The target is a putative tetratricopeptide repeat (TPR) region from Alphaproteobacteria, and the sequence shown may be only one domain of the protein. Its binding site is a largely helical surface on which aromatic side chains are flanked by charged ones. The binder is a 94-residue minibinder. None of its variants has been made or assayed, and every structure and binding effect described here is a prediction.

Target sequence: MRLFLMLWLLFAFPAYADFDSGLKAYNDGDYETAFKEWQTAADQGNIEAQRNLGHLYRWGKGVQQDLTQAAFWYYTAAKGGSDSAQYNLGVMYLRGEGIPRNEEEGVLWLERAAEQNNREAVERLAHLKTETDFELPAEEELFRPVKSAKKGALPGKMTTVSKKEPPLYAHLASYFDQETLEKGWKKLKAAYPELAKFKTLETRVSLQKGRYIRLYIKGKPEEIRKTCDSLNAKKQYCLISYP

Starting binder sequence: MENFRLDFDEEEKKKVRELAEKLIEAAKKSPKKSFTFSEFFDLFRKVSPDGSERNMALFFFIYDVVFPDTPDGVSVSKEDAIKKLEELLRELER

Here is the predicted structure of the unmutated complex.
């Protein structure tokens, strides 16, 4: 039974086997083999393989560069919770690489990555808040989730995060007018009673796509994270994002 | 739930509808009985060959309808994909 189960476990988890083979090939410089192994693992739901396919397509390693494919695989990994993919997708939105330029969507994805303590996303958002141009750093400045987090971390932010976190905001929906927003909020509270405890914030935004009213909730970080995780698990949009 | 990210104006909603209709048609013509992530993206690329980059945001909206954030599996049956796309078309009429 145990030996038979081990054989079935090997076949039951092919995505992990293909991921490890891809990682070995990548470290050996065999990017074509890495691409093939990670393509299989990515289609089987391996989030790290999905992110790494994004990297291979973005820089044309082992496969011809294809920015639309890169954006797609980063999107799948980002939805799966990869902070690195969230950061890279955010950058692609800000630059219009493989997807039309969209500053709002780019910032939203960077904020999701920053919530997971992605160092590059935190740094990028800080720069965006203080400057007037949206030109992004070169590829070499992209975050790499390595042990260098000890040296590359933003020291001041580390000391403040452990004691008192600022309130978080979550974007729940966008509406074309106030009447629709009020009806939508009523429906959200009816479907998700846990939302009623949060203060709301409405912001008006003028973007290239048009004018909208964004509905946010604001609260303690752990409550906002738990609520968005619960809503997302029920297929309801909730994105931790500044107004 | 009904409040998606409504970033699209009426012109963009028309483009989402048109893309969804093309994806339904392509899915019906496909010999496959189900679609993985890459296979569904390939359908999009086929129906939007010269416009795939400029349609990526619209495709992501459609993709989220077909592949929800917490799927039980890593593929969607052709029938379920078509059903979800048809439901989207009905919702866009509101």
């Amino acid at each position: 039974m145990r030996l038979f189960l081990m054989l079935w476990l090997l076949f039951a988890f092919p995505a992990y086997a293909d991921f490890d083979s891809g990682l070995k090939a990548y470290n050996d410089g065999d990017y074509e083999t890495a691409f093939k192994e990670w393509q299989t693992a990515a289609d089987q739901g391996n989030i790290e393989a999905q992110r790494n396919l994004g990297h291979l397509y973005r820089w044309g390693k082992g496969v011809q560069q294809d920015l639309t494919q890169a954006a797609f695989w980063y999107y799948t990994a980002a939805k799966g919770g990869s902070d690195s993919a969230q950061y890279n997708l955010g950058v692609m939105y800000l630059r219009g690489e493989g997807i039309p330029r969209n500053e709002e969507e780019g910032v939203l994805w960077l904020e999701r990555a920053a919530e997971q303590n992605n160092r590059e996303a935190v740094e990028r958002l800080a720069h965006l808040k203080t400057e007037t141009d949206f030109e992004l750093p070169a590829e070499e400045e992209l975050f790499r989730p390595v042990k260098s987090a000890k040296k590359g971390a933003l020291p001041g932010k580390m000391t403040t995060v452990s004691k008192k976190e600022p309130p978080l905001y979550a974007h729940l929906a966008s509406y074309f007018d106030q009447e629709t927003l009020e009806k939508g909020w009523k429906k959200l509270k009816a479907a998700y009673p846990e939302l009623a405890k949060f203060k709301t914030l409405e912001t008006r935004v003028s973007l290239q796509k048009g004018r909208y009213i964004r509905l946010y909730i604001k609260g303690k970080p752990e409550e906002i994270r738990k609520t968005c995780d619960s809503l997302n698990a029920k297929k309801q949009y909730c994105l931790i994002s500044y107004p | 739930m009904e409040n998606f990210r409504l970033d699209f104006d009426e012109e963009e909603k028309k483009k989402v509808r048109e893309l969804a209709e093309k994806l339904i048609e392509a899915a019906k013509k496909s010999p496959k009985k189900s679609f993985t992530f890459s296979e569904f993206f390939d359908l999009f690329r086929k129906v939007s060959p010269d416009g795939s980059e400029r349609n990526m945001a619209l495709f992501f909206f459609i993709y989220d309808v077909v592949f929800p954030d917490t799927p039980d599996g890593v593929s969607v049956s052709k029938e379920d994909a078509i059903k979800k796309l048809e439901e989207l078309l009905r919702e866009l009429e509101r």

The starting design presents two helices to the site. From its second helix, F37 and F41 lie against the target's F72, S38 hydrogen bonds to the target's D43, and R45 pairs with the target's D66. From its third, M56, F59, F60 and Y63 also gather around F72, while D64 reaches the target's Y75 and K79. Each trial makes two mutations in the parent sequence, meaning the best design so far, and is judged against it.

The first trial changes R to N at position 5 and E to A at position 53, and predicted affinity is about the same. The binder's E53, in the third helix, had hydrogen bonded to the backbone of the target's G98; alanine only grazes that loop. As the pose shifts, the binder's loop residue N5 gains a backbone hydrogen bond with the target's F176 and contact with T180. Either the glutamate is dispensable or the new contacts offset its loss. The parent sequence stays.

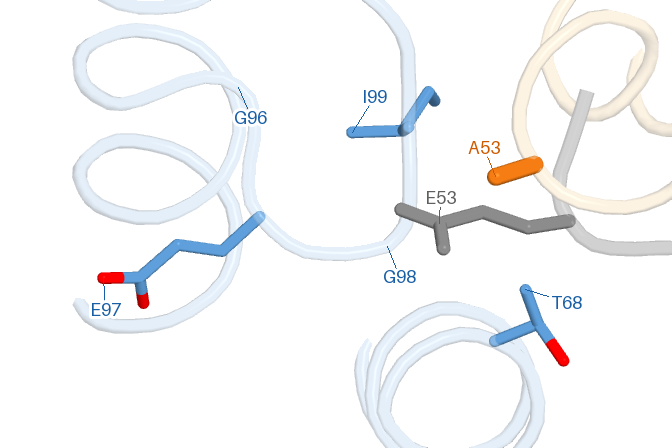
E to A at position 53 near target T68 and G96 to I99, with the old side chain gray, the new one orange and target residues blue. Here and below, any dashes link polar atoms that lie close in one sampled model; only those that persist from model to model count as bonds in the text.

With F to Y at position 41 and E to K at position 53, the binder is far less likely to bind, by the model, which cannot place it reliably. The binder's F41 had rested against the target's T68, Q69 and F72, where an added hydroxyl may not fit. Lysine also reverses the charge beside the target's G98. Either mutation could be responsible, and neither is kept.

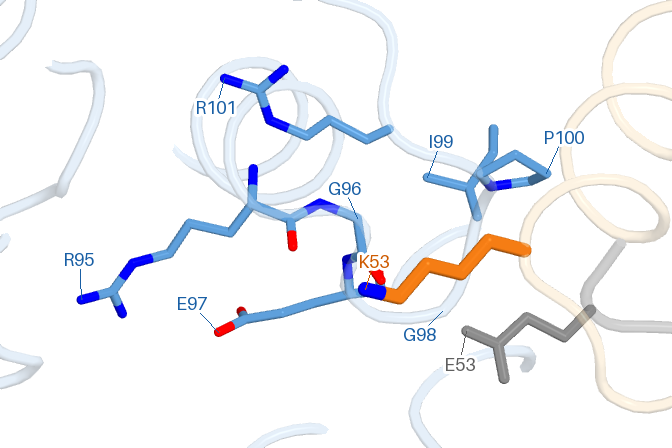
E to K at position 53, laid onto the parent pose, beside target R95 to R101.

Changing D to V at position 7 and R to T at position 45 lowers predicted affinity. The binder's D7, in a loop, had only brushed the target's S174, whereas R45 had formed a salt bridge with the target's D66. Neither replacement keeps a steady contact, and the pose moves. The lost bridge is the likelier cause, since threonine is short and uncharged.

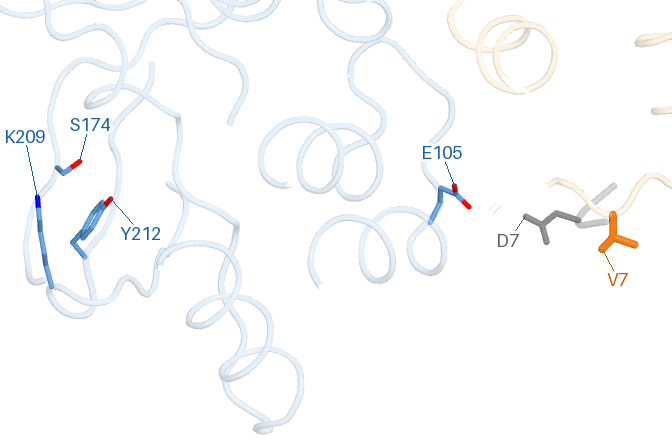
D to V at position 7, with target E105, S174, K209 and Y212.

Predicted affinity is far lower after R to L at position 5 and F to Y at position 60. No dependable pose emerges. The binder's R5 had been marginal, but F60 had sat among the target's A71, F72, Y75 and I99. Burying a hydroxyl in such nonpolar surroundings is usually costly, which makes the tyrosine the main suspect.

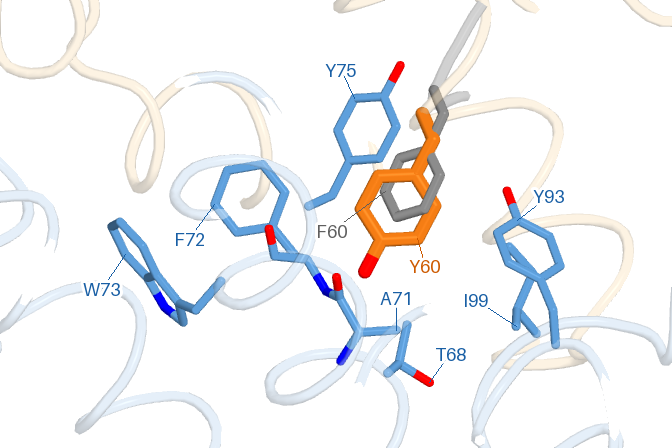
F to Y at position 60, laid onto the parent pose, among target A71, F72, Y75, Y93 and I99.

The next trial pairs K to V at position 13 with R to V at position 45, and the model finds binding much less likely. The complex is too uncertain to read. The binder's K13, in the first helix, had no steady contact, while valine at 45 again removes the charge that faced the target's D66. Valine also favors helices less than either original residue, so the binder's fold may suffer too.

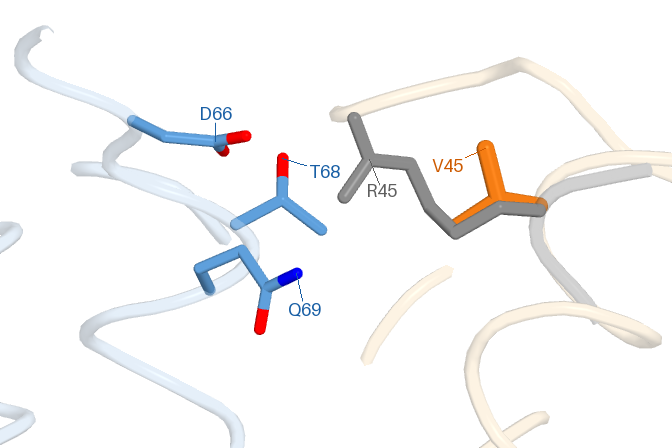
R to V at position 45, laid onto the parent pose, with target D66, T68 and Q69.

E to W at position 2 together with M to Y at position 56 brings a large fall in predicted affinity. Position 2 has no steady contact before or after. The binder's flexible M56 had fitted between the target's T68, F72 and I99, and the bulkier, stiffer tyrosine holds none of them. In the shifted pose, the binder's S38 loses its hydrogen bonds to the target's D43, and F37 leaves the target's W73. New contacts from the binder's D9 and E12 to the target's S174 and Y175 apparently do not compensate.

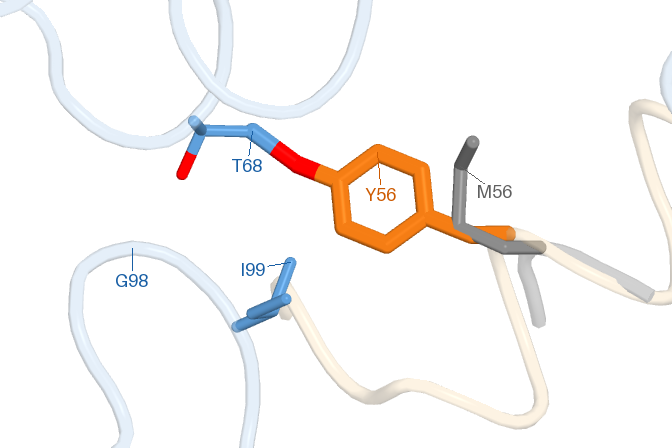
M to Y at position 56, with the old binder laid onto the new pose, near target T68, G98 and I99.

When F to Q at position 60 is combined with D to E at position 64, predicted affinity is much lower, and the model settles on no clear arrangement. Glutamine brings a polar amide to the nonpolar spot that the binder's F60 had filled. Glutamate keeps the charge of D64, but its extra length could upset the hydrogen bond to the target's Y75 and the salt bridge with K79. The two effects cannot be separated.

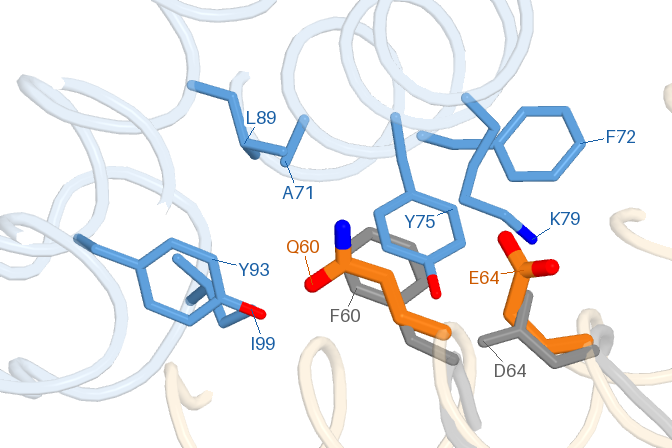
F to Q at position 60 and D to E at position 64, laid onto the parent pose, with target F72, Y75, K79 and I99.

A variant with E to Q at position 12 and F to N at position 60 is far less likely to bind, by the model. Its placement is again uncertain. The binder's E12, in the first helix, had no steady partner, so the more plausible cause is the small, polar asparagine, which is poorly suited to covering the target's F72 and Y75.

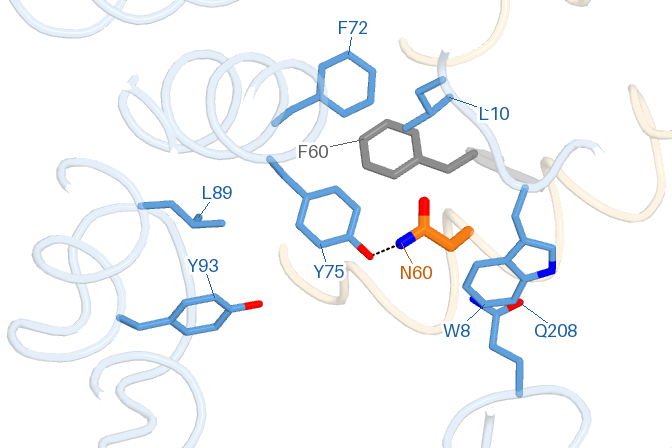
F to N at position 60, with target F72, Y75, L89 and Y93.

For D to S at position 9 with F to I at position 41, predicted affinity drops steeply. The binder's loop position 9 makes no steady contact in either form. Isoleucine at 41 still meets the target's F72 and adds W73, but gives up T68 and Q69. The pose shifts, bringing the binder's F4 and L6 to the target's F176 while parting its Y63 from the target's F72 and its D69 from the target's K79. Hydrophobicity alone seems insufficient at 41, where the flat ring may matter.

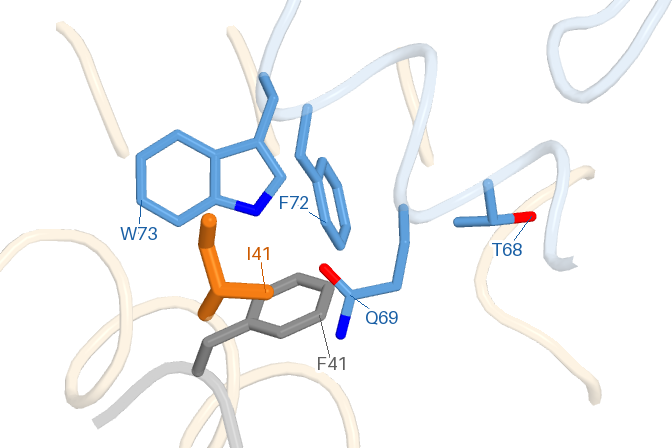
F to I at position 41, with target T68, Q69, F72 and W73.

Mutating T to H at position 36 and S to M at position 38 leaves the binder much less likely to bind, by the model, and without a trustworthy pose. Both small residues had met the target's D43 at the start of the binder's second helix, with S38 bonding through both backbone and side chain. Methionine has no hydroxyl to offer, and either larger residue could crowd the aspartate.

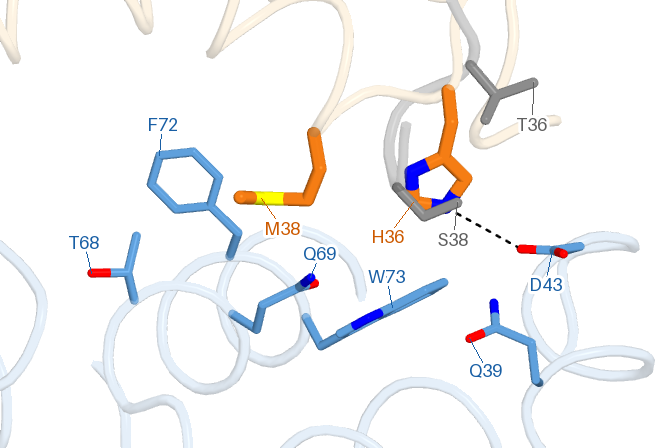
S to M at position 38 and T to H at position 36, with target Q39, D43, F72 and W73.

With E to P at position 12 and S to I at position 75, predicted affinity is higher. Neither binder position, one in the first helix and one in a loop, has a steady target contact before or after, so the contacts do not explain the gain. The pose does shift, perhaps because proline restricts the nearby backbone. Both mutations enter the parent sequence.

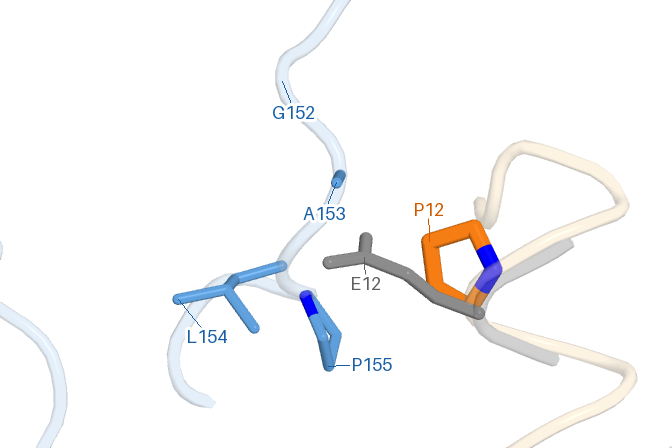
E to P at position 12, with the old binder laid onto the new pose, and target G152 to P155.

K to P at position 15 and F to P at position 37 make the binder more likely to bind, by the model. Position 15, in the first helix, has no steady contact with either residue. P37 keeps the phenylalanine's contacts with the target's D43, F72 and W73, losing only T76, and proline is generally comfortable at the start of a helix. In the adjusted pose, the binder's K13 reaches the target's F176, and its L58 reaches L207. The binder's Y63 leaves the target's Y75 and trades a hydrogen bond to T76 for close packing. The wider footprint may explain the gain, though neither proline can be credited alone. Both are carried forward.

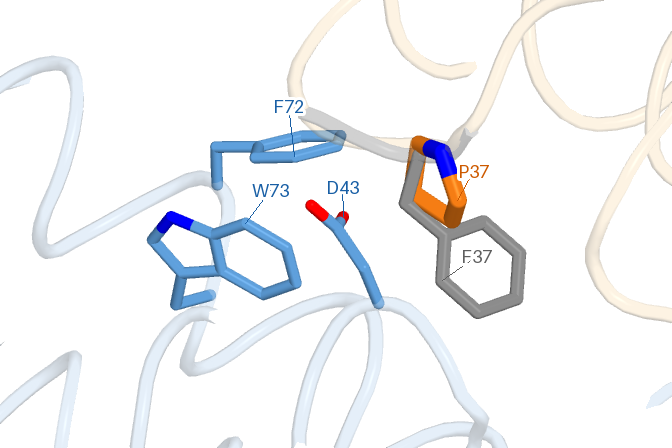
F to P at position 37, with the old binder laid onto the new pose, against target D43, F72 and W73.

On this parent sequence, A to R at position 57 and F to A at position 60 give a far lower predicted affinity. The binder's A57, in the third helix, had only skimmed the target; arginine lies against the target's I99 and forms a salt bridge with E105. Alanine at 60, however, retains just Y75 of its former partners. The pose moves, and the binder's S38, M56 and L58 lose the target's W73, A71 and L207, respectively. The new bridge probably cannot repay the missing nonpolar bulk, though arginine may itself displace the helix.

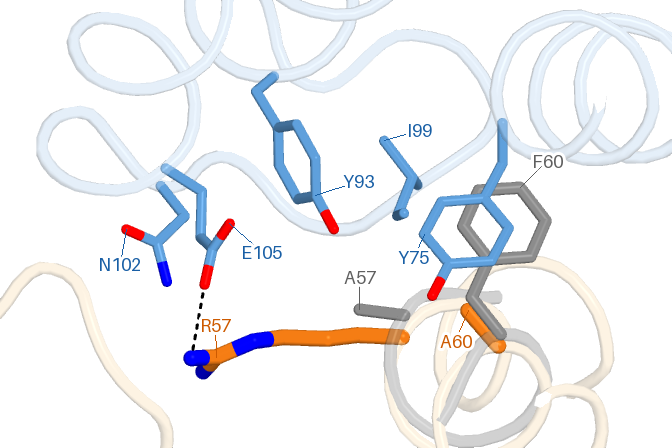
A to R at position 57 and F to A at position 60, with the old binder laid onto the new pose, near target Y75, I99 and E105.

Another trial joins E to K at position 2 with F to Y at position 60, and predicted affinity is sharply lower. The binder's position 2 loses only a glancing contact with the target's K235. Y60 hydrogen bonds to the backbone of the target's A71 and stays against Y75 and I99, but no longer lies on F72. Elsewhere, the binder's A57 gains the target's L207 and its P68 loses L239. This second poor result with tyrosine suggests that the hydroxyl is unwelcome even when it finds a partner.

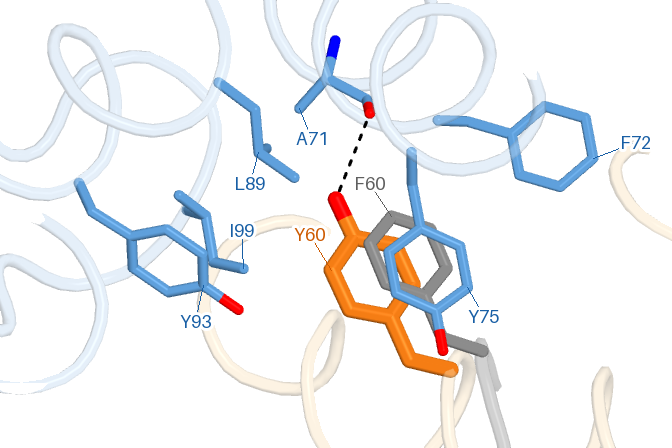
F to Y at position 60, with target A71, F72, Y75, Y93 and I99.

After F to Q at position 41 and D to Y at position 64, binding is much less likely, by the model, and no credible pose remains. Glutamine removes the binder's ring from the target's F72. Tyrosine removes a carboxylate that, in this parent sequence, bridges to both K79 and R214 of the target and hydrogen bonds to its Y75. Either loss could suffice.

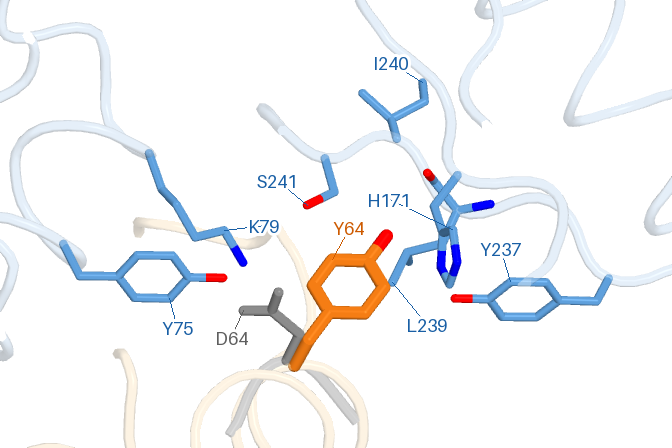
D to Y at position 64, laid onto the parent pose, with target Y75, K79, Y237 and L239.

D to S at position 9 with F to I at position 60 leaves predicted affinity essentially unchanged. The binder's S9 remains without a steady contact, and its apparent harmlessness here points toward position 41 in the earlier pairing. I60 keeps only the target's Y75, and the shifted binder loses contacts from its K13, M56 and L58. Alanine had likewise kept only Y75, so the contacts do not explain the difference; a sizeable, wholly nonpolar side chain may be what counts. The parent sequence is retained.

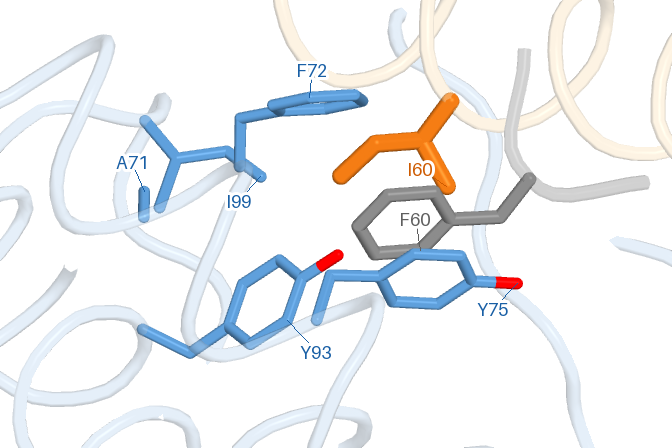
F to I at position 60, with target A71, F72, Y75, Y93 and I99.

N to Y at position 3 and D to M at position 7 make little difference to predicted affinity. The binder's position 3 exchanges a faint contact with the target's Y237 for one with K209, and position 7 loses its light touch on the target's F176 and T180. As the pose shifts, the binder's D64 parts from the target's R214 and its P68 from L239, suggesting that these outer contacts are optional. Neither mutation is adopted.

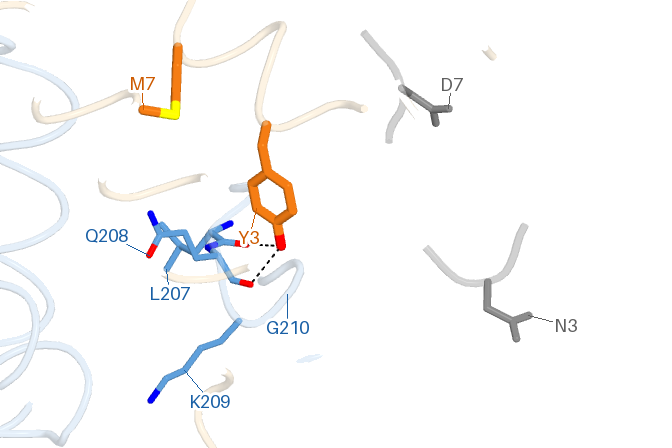
N to Y at position 3 and D to M at position 7, with the old binder laid onto the new pose, near target L207 to G210.

The best design overall comes from the twelfth trial. It carries proline at positions 12, 15 and 37 and isoleucine at 75, and has a higher predicted affinity than the start. In its confidently modelled interface, the binder's P12 rests against the target's F176 and hydrogen bonds through its backbone to the target's Y212.

Final binder sequence: MENFRLDFDEEPKKPVRELAEKLIEAAKKSPKKSFTPSEFFDLFRKVSPDGSERNMALFFFIYDVVFPDTPDGVIVSKEDAIKKLEELLRELER

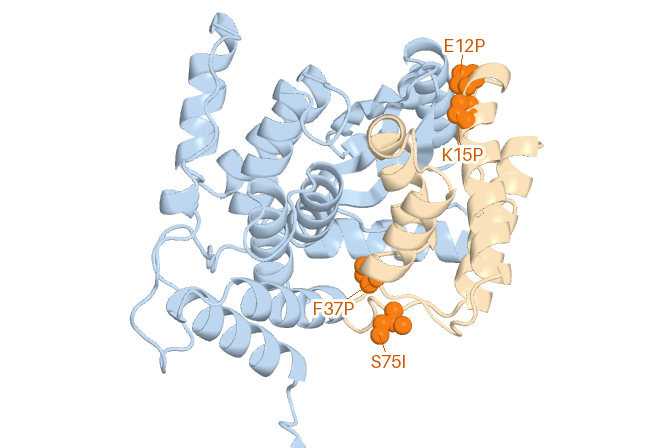
The whole final complex, with the target pale blue, the binder pale orange and side chains that differ from the start as orange spheres.

Because the mutations came in pairs, the lessons for single positions are inferences. The predictions favor a binder that covers the target's F72 and its neighbors with phenylalanine at 41, flexible methionine at 56, and a substantial nonpolar residue, phenylalanine or isoleucine, at 60. Around this core, they favor small hydroxyl-bearing residues at 36 and 38 for the target's D43, arginine at 45 for its D66, and aspartate at 64 for its Y75 and K79. Proline suits position 37, and the favored design combines it with first-helix prolines and a pose that extends to the target's F176, L207 and Y212. The changes to avoid are tyrosine or polar amides in the core, isoleucine at 41, alanine at 60, bulk beside the target's D43, and loss of the charge at 45 or 64.